# Reshaping an antibody Fv against a DUF4274 protein

The target is a DUF4274 domain-containing protein from Actinomycetes, possibly just one domain of it: MHCDDEEFEQLRLLDRLRRDNPVLTAWLTRHSNAFPAWTSRHKGVWDFSLDSLDRLETLVRAAYPGYDEARDGEDGDLLPVAAWYLGEVHNRHFGTSWQYHPDSPTAAGPRIRPFVMPPWERIFDYEDEDGIEDDARPMFTPMEALYRLFVPGTPPLRDGSPYEPTA

The starting antibody Fv: VH: EVQLVESGGGLVQPKGSLKLSCAASGFTFSKKWMNWVRQAPGKGLEWVARIQNKKLSYATYYADSVKDRFTISRDDSQSMLYLQMNNLKTEDTAMYYCVRESPKYSDYREIEVLDYWGQGTLVTVSA VL: DIQMTQSTSSLSASLGDRVTISCRASQDIYGYLNWYQQKPDGTVKVLIYYTDSLHSGVPSRFSGSGSGTDYSLTISNLEQEDIATYFCQQNFMLPLTFGGGTKLEIK

Predicted structure:
Amino acid sequence: MHCDDEEFEQLRLLDRLRRDNPVLTAWLTRHSNAFPAWTSRHKGVWDFSLDSLDRLETLVRAAYPGYDEARDGEDGDLLPVAAWYLGEVHNRHFGTSWQYHPDSPTAAGPRIRPFVMPPWERIFDYEDEDGIEDDARPMFTPMEALYRLFVPGTPPLRDGSPYEPTA
Amino acid sequence: EVQLVESGGGLVQPKGSLKLSCAASGFTFSKKWMNWVRQAPGKGLEWVARIQNKKLSYATYYADSVKDRFTISRDDSQSMLYLQMNNLKTEDTAMYYCVRESPKYSDYREIEVLDYWGQGTLVTVSA
Amino acid sequence: DIQMTQSTSSLSASLGDRVTISCRASQDIYGYLNWYQQKPDGTVKVLIYYTDSLHSGVPSRFSGSGSGTDYSLTISNLEQEDIATYFCQQNFMLPLTFGGGTKLEIK
């Protein structure tokens, strides 16, 4: 470990602030509440399985002609709930949890992008060649993954996770 | 300390074959994506090939200029990267760099970055 | 394929100067732009990723900026060790492509 105890404690504090962020809590509540109506508009089996990510990918690819149109739809009806769903699938299968950075631009705008990350207890699994100088745990940002489906060569959503499944 | 050491370069005639190797140390090789990047004498940098990690099924990608002639591969148990080059052309003359690709995080995005480069091995294709 | 253009192939400046190196993409790359330094001995290091994020260990006199198709690397307070060729590179999509490089020399 290359950072001093104060720097490491600051990383731990930041981890807690990201997990306990009130903007994140409001975002999660909004989209979990919207999910039933969303499933009525987008028929399919939405059981939070890894298989359902193939269905999610098909739905999203059909909704937009390209990358710019998907980015413009980031605050619409489809993508925010789809992003929430994708993150919930990750949490269930990879042991991640939601986070949102406390110094992020104000959530007054519609374009916040919460992400998922492995728990703090696993931080030493990601120690860099110079030790832990920053938080190197992989981040996965569902909204970014969704509109990058429109970039040629992007892997399928099912294969795009940086994490190993939990045993 | 991250180290990438290329070998196997040399003089070869057109239509010949050559296999480059890269020995990696100082990091968890099996978790990283690996690339070959080349630089012709007096020219700029050209990406040649990428091989992803086991999680992404070792998927491979090639520049059009080398597709079907070059094969990138890796051996995670020995921390080795390879480039098999067949049907070589004079245009393939270059310094070939072994390059690690790692995730970095910025603006809430995972960004794949060519973050450590070897010193290169010279391939000369000459009649 | 996305073409990356560095219109200035070589640049001379004095120690202590502020130098700006430009890079243009043939289409929007949405900030997926990295900068690399190649020393005269051929050693290559990443300086900046995703437009303006400094790689670990890179001095703060290096900074990046830009959006859309137009990007810049700025070196403030130029030092002798900054003699190098600088390449931009996009990683929005494959194939990964580099600019032609800008060779920086000290007067």

The target site combines helical residues, including Tyr67, Glu144 and Arg148, with strand residue Phe115 and loops around Glu129, Met139 and Pro162. Numbering is sequential along each chain, and each round alters the parent, the best design so far. All structures and outcomes here are a model's predictions, plausible but untested by experiment.

## Round 1. What do heavy-chain Tyr105Asn and Asp107Glu do?

These CDR-H3 changes bring a predicted gain, and both are carried forward. Tyr105 lay against target Pro138 and Met139; the smaller Asn still meets Met139, and its amide hydrogen-bonds to the Arg137 backbone. Asp107 had no steady contact, while the longer Glu just reaches target His101 and its surroundings. Neither change can be credited alone.

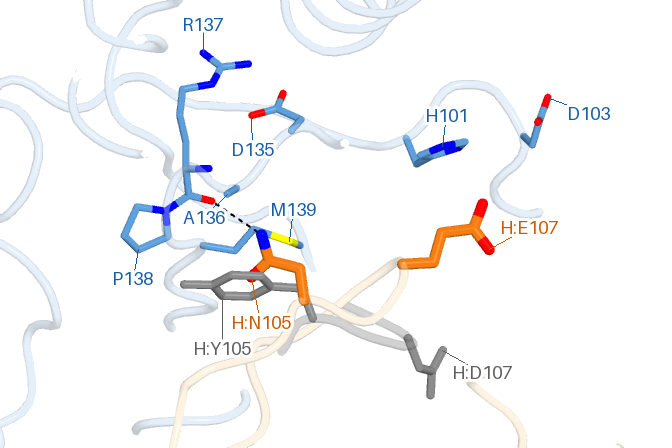
Heavy-chain Tyr105Asn and Asp107Glu near target His101, Arg137 and Met139, with old side chains gray, new ones orange and target residues blue. Only one of the repeated predictions is pictured each time, with dashes for its possible hydrogen bonds; the text counts only contacts that most of the models share.

## Round 2. How do heavy-chain Asn105Phe and light-chain Ser56Asn fare?

The pair is computed to be strongly unfavorable, so the parent stays. The model cannot place this variant reliably, leaving no new contacts to read. Phe cannot make Asn105's side-chain hydrogen bond to the target backbone, a plausible cause. Ser56, in CDR-L2, only grazed target Asp130, but its replacement may also matter.

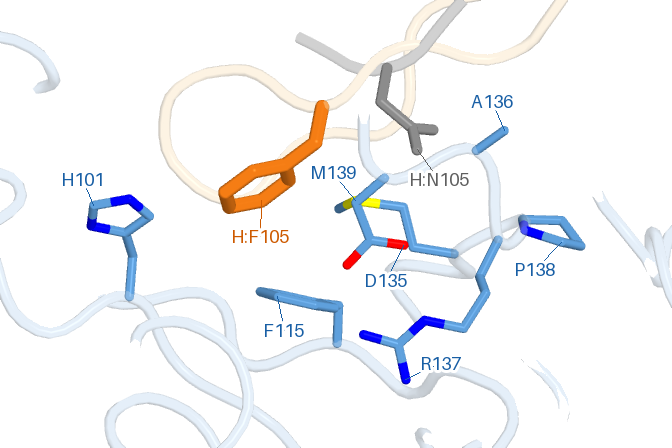
Heavy-chain Asn105Phe beside target Arg137, Pro138 and Met139.

## Round 3. What comes of heavy-chain Tyr116Arg?

This single change is a predicted gain and joins the parent. At the end of CDR-H3, Tyr116 hydrogen-bonded to target Glu129, and Arg forms a salt bridge there instead. A positive side chain probably suits this acidic loop better than a neutral hydroxyl.

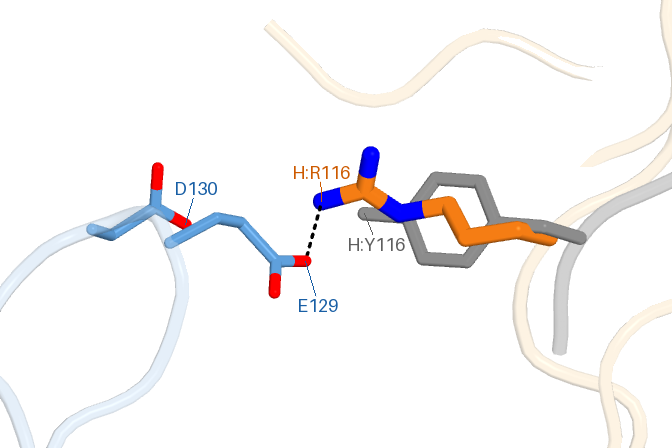
Heavy-chain Tyr116Arg with target Glu129 and Asp130.

## Round 4. What about heavy-chain Tyr108Phe with Arg109Lys?

The computed result is essentially unchanged, and neither is kept. Position 108 bonds to target Thr141 through its backbone, which Phe preserves. Lys109, like Arg, forms a salt bridge with target Glu144 while sitting near the positive Arg113, so the same mix of attraction and repulsion largely persists.

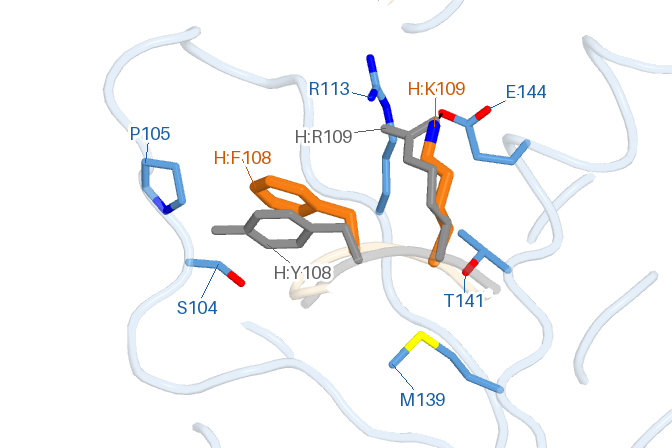
Heavy-chain Arg109Lys and Tyr108Phe near target Arg113, Thr141 and Glu144.

## Round 5. Does heavy-chain Leu56Ile make a difference?

It is predicted to be neutral, and the parent keeps Leu. Either side chain at this CDR-H2 position only brushes target Asp159, so moving the branch point probably has little to act on.

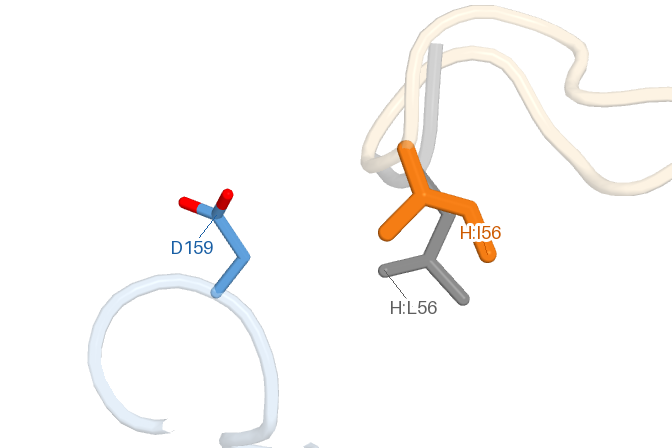
Heavy-chain Leu56Ile next to target Asp159.

## Round 6. What follows from heavy-chain Arg109His and light-chain Phe92Tyr?

A large predicted loss follows, and both are dropped. His109 trades the salt bridge with target Glu144 for a hydrogen bond. In CDR-L3, Tyr92 retains Phe's contacts with target Tyr67, Val151 and Arg148, but light-chain Tyr32 loses its hydrogen bond to Arg148. These modest shifts do not reveal which change is responsible.

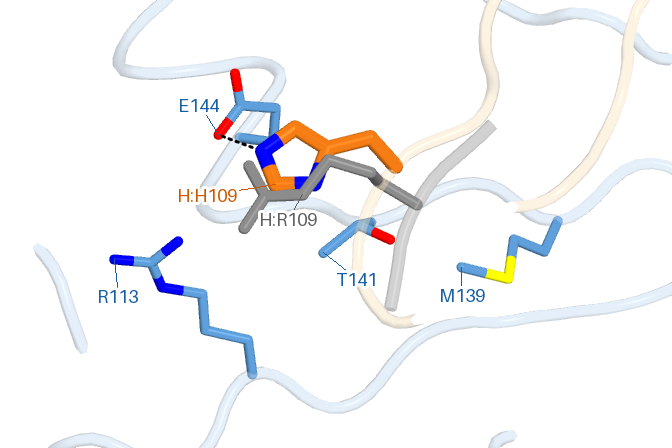
Heavy-chain Arg109His among target Arg113, Thr141 and Glu144.

## Round 7. What is the effect of heavy-chain Tyr108Leu?

The prediction hardly moves, so Tyr remains. Leu preserves the backbone hydrogen bond to target Thr141, as Phe did. In this parent, the aromatic ring appears dispensable.

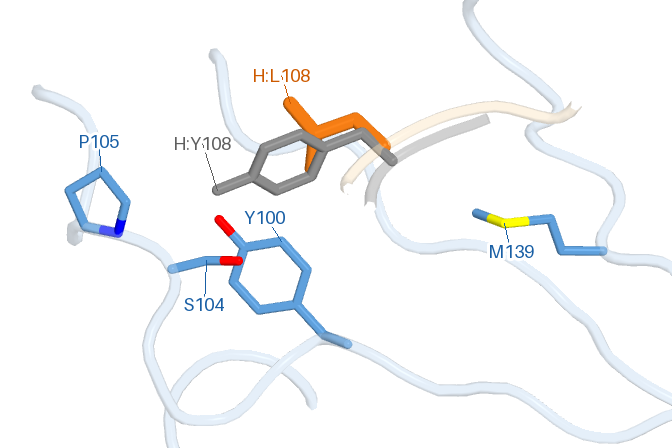
Heavy-chain Tyr108Leu near target Ser104, Pro105 and Met139.

## Round 8. How does heavy-chain Arg109Gly turn out?

Removing the side chain is computed to be favorable, and this design becomes the parent. Gly gives up the salt bridge with target Glu144 and only skims Met139 and Thr141, but it also takes a positive charge away from target Arg71 and Arg113. Repulsion or crowding may have cost more than the bridge was worth. Elsewhere, heavy-chain Lys55 gains a hydrogen bond to the target's Tyr163 backbone.

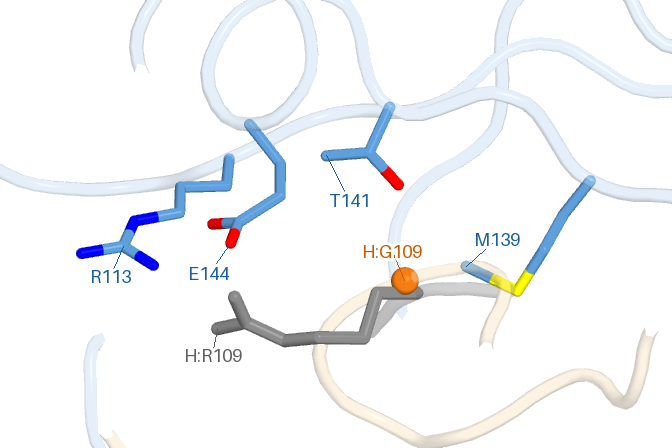
Heavy-chain Arg109Gly with target Arg113, Met139, Thr141 and Glu144.

## Round 9. What happens with light-chain Phe92Glu?

The predicted loss is large, and Phe stays. Its ring rested against target Tyr67 and Val151 while its backbone bonded to Arg148. The Glu variant yields no trustworthy binding geometry, but a carboxylate is probably a poor match for that hydrophobic patch.

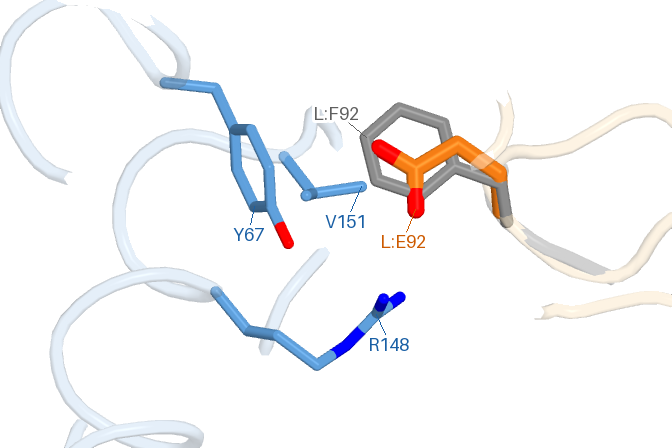
Light-chain Phe92Glu, overlaid on the parent's pose, with target Tyr67, Arg148 and Val151.

## Round 10. Where do light-chain Tyr30Phe and Ser56Pro lead?

Together they are computed to be unfavorable and are discarded. In CDR-L1, Tyr30 lay against target Tyr67 and Arg71 and hydrogen-bonded to Asp68; lacking the hydroxyl, Phe holds only Tyr67. Pro56 gains contact with target Ile132 and Glu133, but heavy-chain Arg100 and Arg116 lose their salt bridges to Glu129. Either change could contribute.

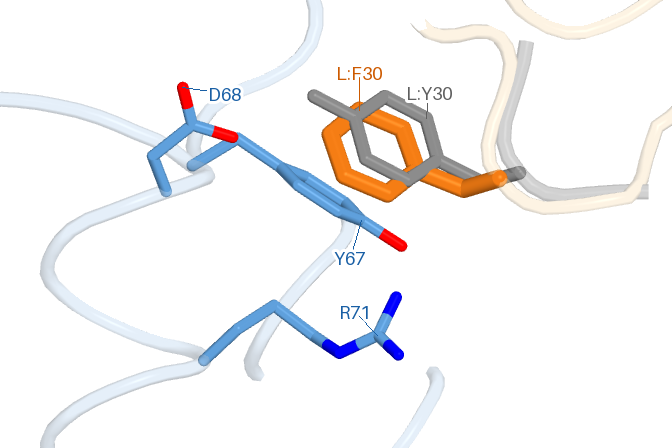
Light-chain Tyr30Phe beside target Tyr67, Asp68 and Arg71.

## Round 11. What do heavy-chain Ser106Lys and Tyr108Arg bring?

They bring a large predicted loss, leaving the parent in place. Before and after, position 106 only grazes target Met139, and position 108 grazes Thr141 and Glu144, so direct contacts explain little. Since uncharged replacements at 108 were tolerated, added positive charge near target Arg113 is a possible cause.

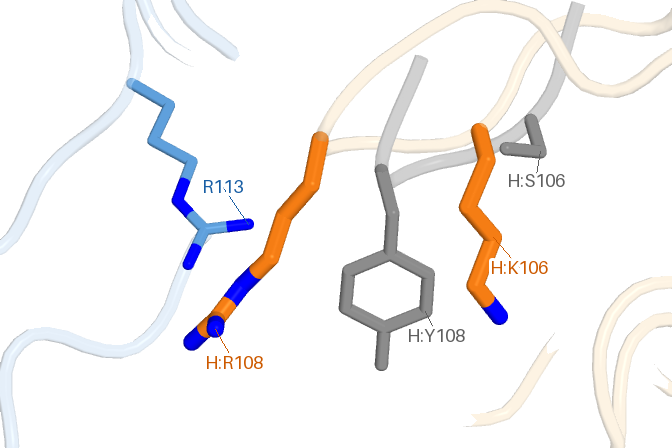
Heavy-chain Tyr108Arg and Ser106Lys with target Arg113.

## Round 12. How about light-chain Tyr30Leu with Ser56Arg?

This combination is computed to be strongly unfavorable and is set aside. Arg56 reaches target Glu133 but forms no salt bridge. Leu30 keeps only target Tyr67, and light-chain Tyr32 loses its hydrogen bond to Arg148. Both replacements of Tyr30 forfeit target Asp68 and Arg71, suggesting that this Tyr matters, though each came with a change at 56.

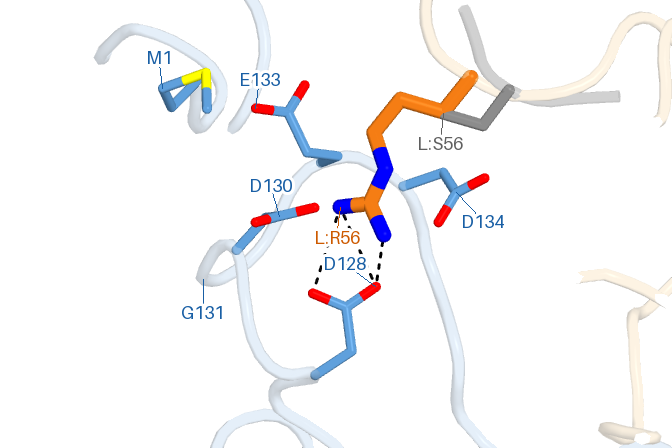
Light-chain Ser56Arg near target Asp130, Glu133 and Asp134.

## Round 13. What results from heavy-chain Glu110Gln and light-chain Ser56Tyr?

The result is a predicted gain, and both enter the parent. Ser56 scarcely reached target Asp134, whereas Tyr lies against Ile132 and hydrogen-bonds to its backbone. Gln110 sheds a negative charge and loosens Glu's contact with target Pro162. Nearby salt bridges rearrange: heavy-chain Arg100 moves to target Asp130, and heavy-chain Lys32 replaces Arg116 at Glu129. Tyr's added contact is a plausible but unisolated source of the gain.

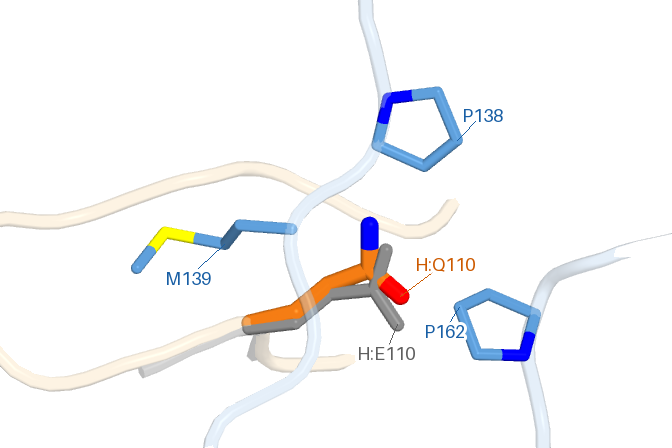
Heavy-chain Glu110Gln with target Pro138, Met139 and Pro162.

## Round 14. How do heavy-chain Gly109Ile and light-chain Gly31Asp play out?

The pair is computed to be favorable and is carried forward. Where Gly made only glancing contact, Ile fits against target Thr141 and Glu144 without putting a charge near Arg113. Asp31, like the Gly before it, has no steady target contact. Ile therefore seems the likelier contributor, although an indirect effect of Asp31 remains possible.

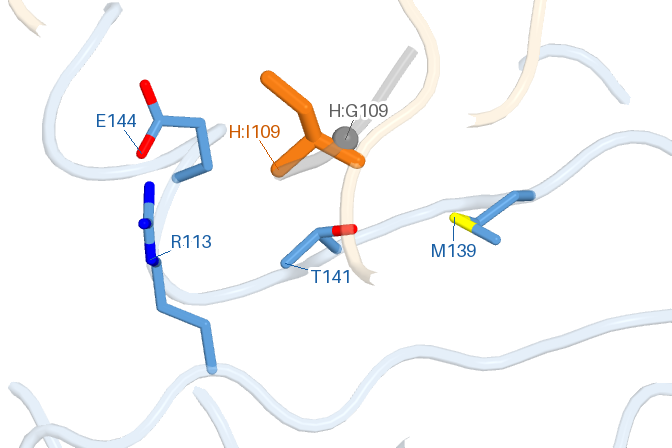
Heavy-chain Gly109Ile among target Arg113, Thr141 and Glu144.

## Round 15. What do heavy-chain Ile109Arg and light-chain Tyr56Ser produce?

Restoring these starting residues produces a large predicted loss, so the parent stands. Arg109 regains the salt bridge with target Glu144 but loses Ile's contact with Thr141, and light-chain Tyr32 no longer hydrogen-bonds to Glu144. Ser56 merely brushes target Glu133, where Tyr had settled. This agrees with rounds 8, 13 and 14 without separating the two changes.

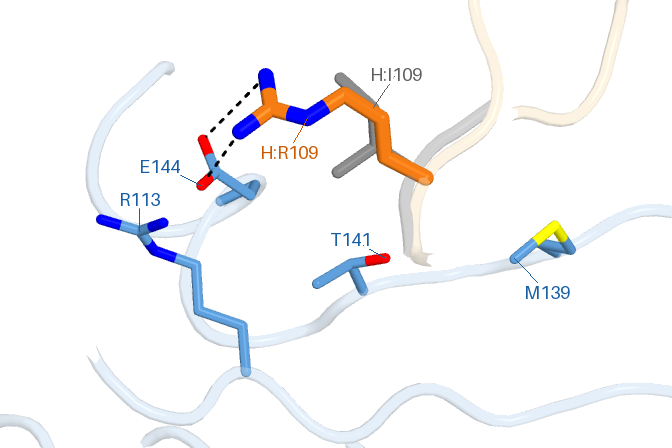
Heavy-chain Ile109Arg near target Arg113, Thr141 and Glu144.

## Round 16. What happens with heavy-chain Arg100Lys and light-chain Phe92Ile?

The changes are computed to be unfavorable, and neither is kept. In this parent, Arg100 bridges to target Glu129; the shorter Lys has the same charge but finds no steady partner. Ile92 retains target Tyr67 and the backbone bond to Arg148 but loses Val151. Both may simply lack the reach of the originals.

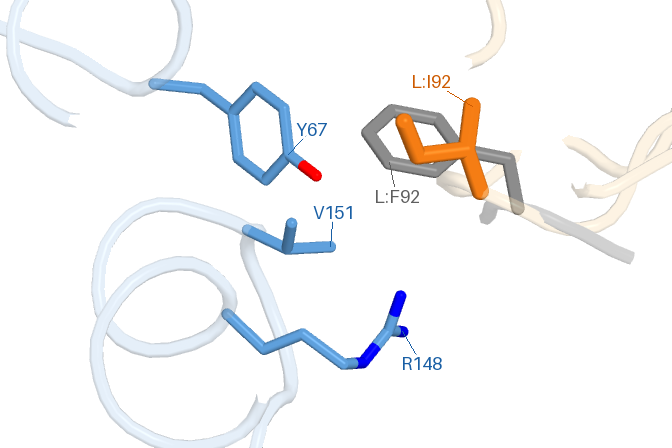
Light-chain Phe92Ile with target Tyr67, Arg148 and Val151.

## Which design comes out on top?

The round 14 design is the best overall, a large predicted gain over the start with a confidently modelled interface. It carries heavy-chain Tyr105Asn, Asp107Glu, Arg109Ile, Glu110Gln and Tyr116Arg, plus light-chain Gly31Asp and Ser56Tyr.

Its sequences: VH: EVQLVESGGGLVQPKGSLKLSCAASGFTFSKKWMNWVRQAPGKGLEWVARIQNKKLSYATYYADSVKDRFTISRDDSQSMLYLQMNNLKTEDTAMYYCVRESPKNSEYIQIEVLDRWGQGTLVTVSA VL: DIQMTQSTSSLSASLGDRVTISCRASQDIYDYLNWYQQKPDGTVKVLIYYTDSLHYGVPSRFSGSGSGTDYSLTISNLEQEDIATYFCQQNFMLPLTFGGGTKLEIK

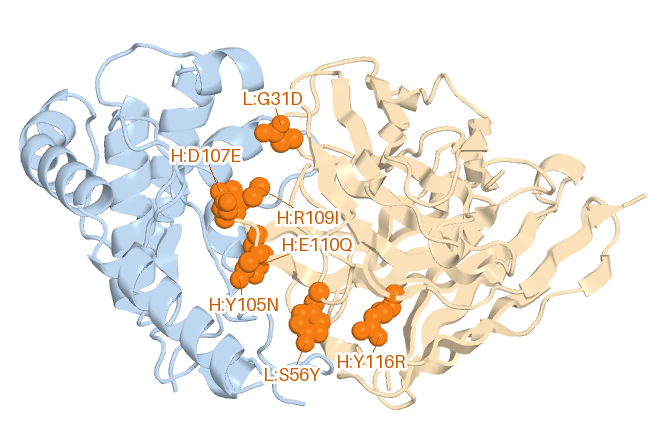
The whole final complex, with the target pale blue, the binder pale orange and side chains that differ from the start as orange spheres.

## What does this target want from a binder?

On the target's helices, the predictions favor light-chain aromatics: Tyr30 with its hydroxyl at Asp68, Tyr32 hydrogen-bonding to Glu144 and Arg148, and Phe92 spanning Tyr67 and Val151. Glu at 92 is strongly disfavored, and the other replacements at 30 and 92 all appear in paired changes with predicted losses.

In heavy-chain CDR-H3, they favor a small polar Asn105 that bonds to the backbone of target Asp135 and Arg137, and an uncharged, aliphatic Ile109 against Thr141 and Glu144. Position 108 bonds to Thr141 through its backbone and tolerates Tyr, Phe or Leu. At the acidic target loop, they favor heavy-chain Arg100 and Arg116 facing Glu129 and Asp130, with light-chain Tyr56 against Glu133.

Charge needs careful placement. The predictions support Arg beside target Glu129 and Asp130 but argue against positive side chains near target Arg113, even when a salt bridge to Glu144 is available.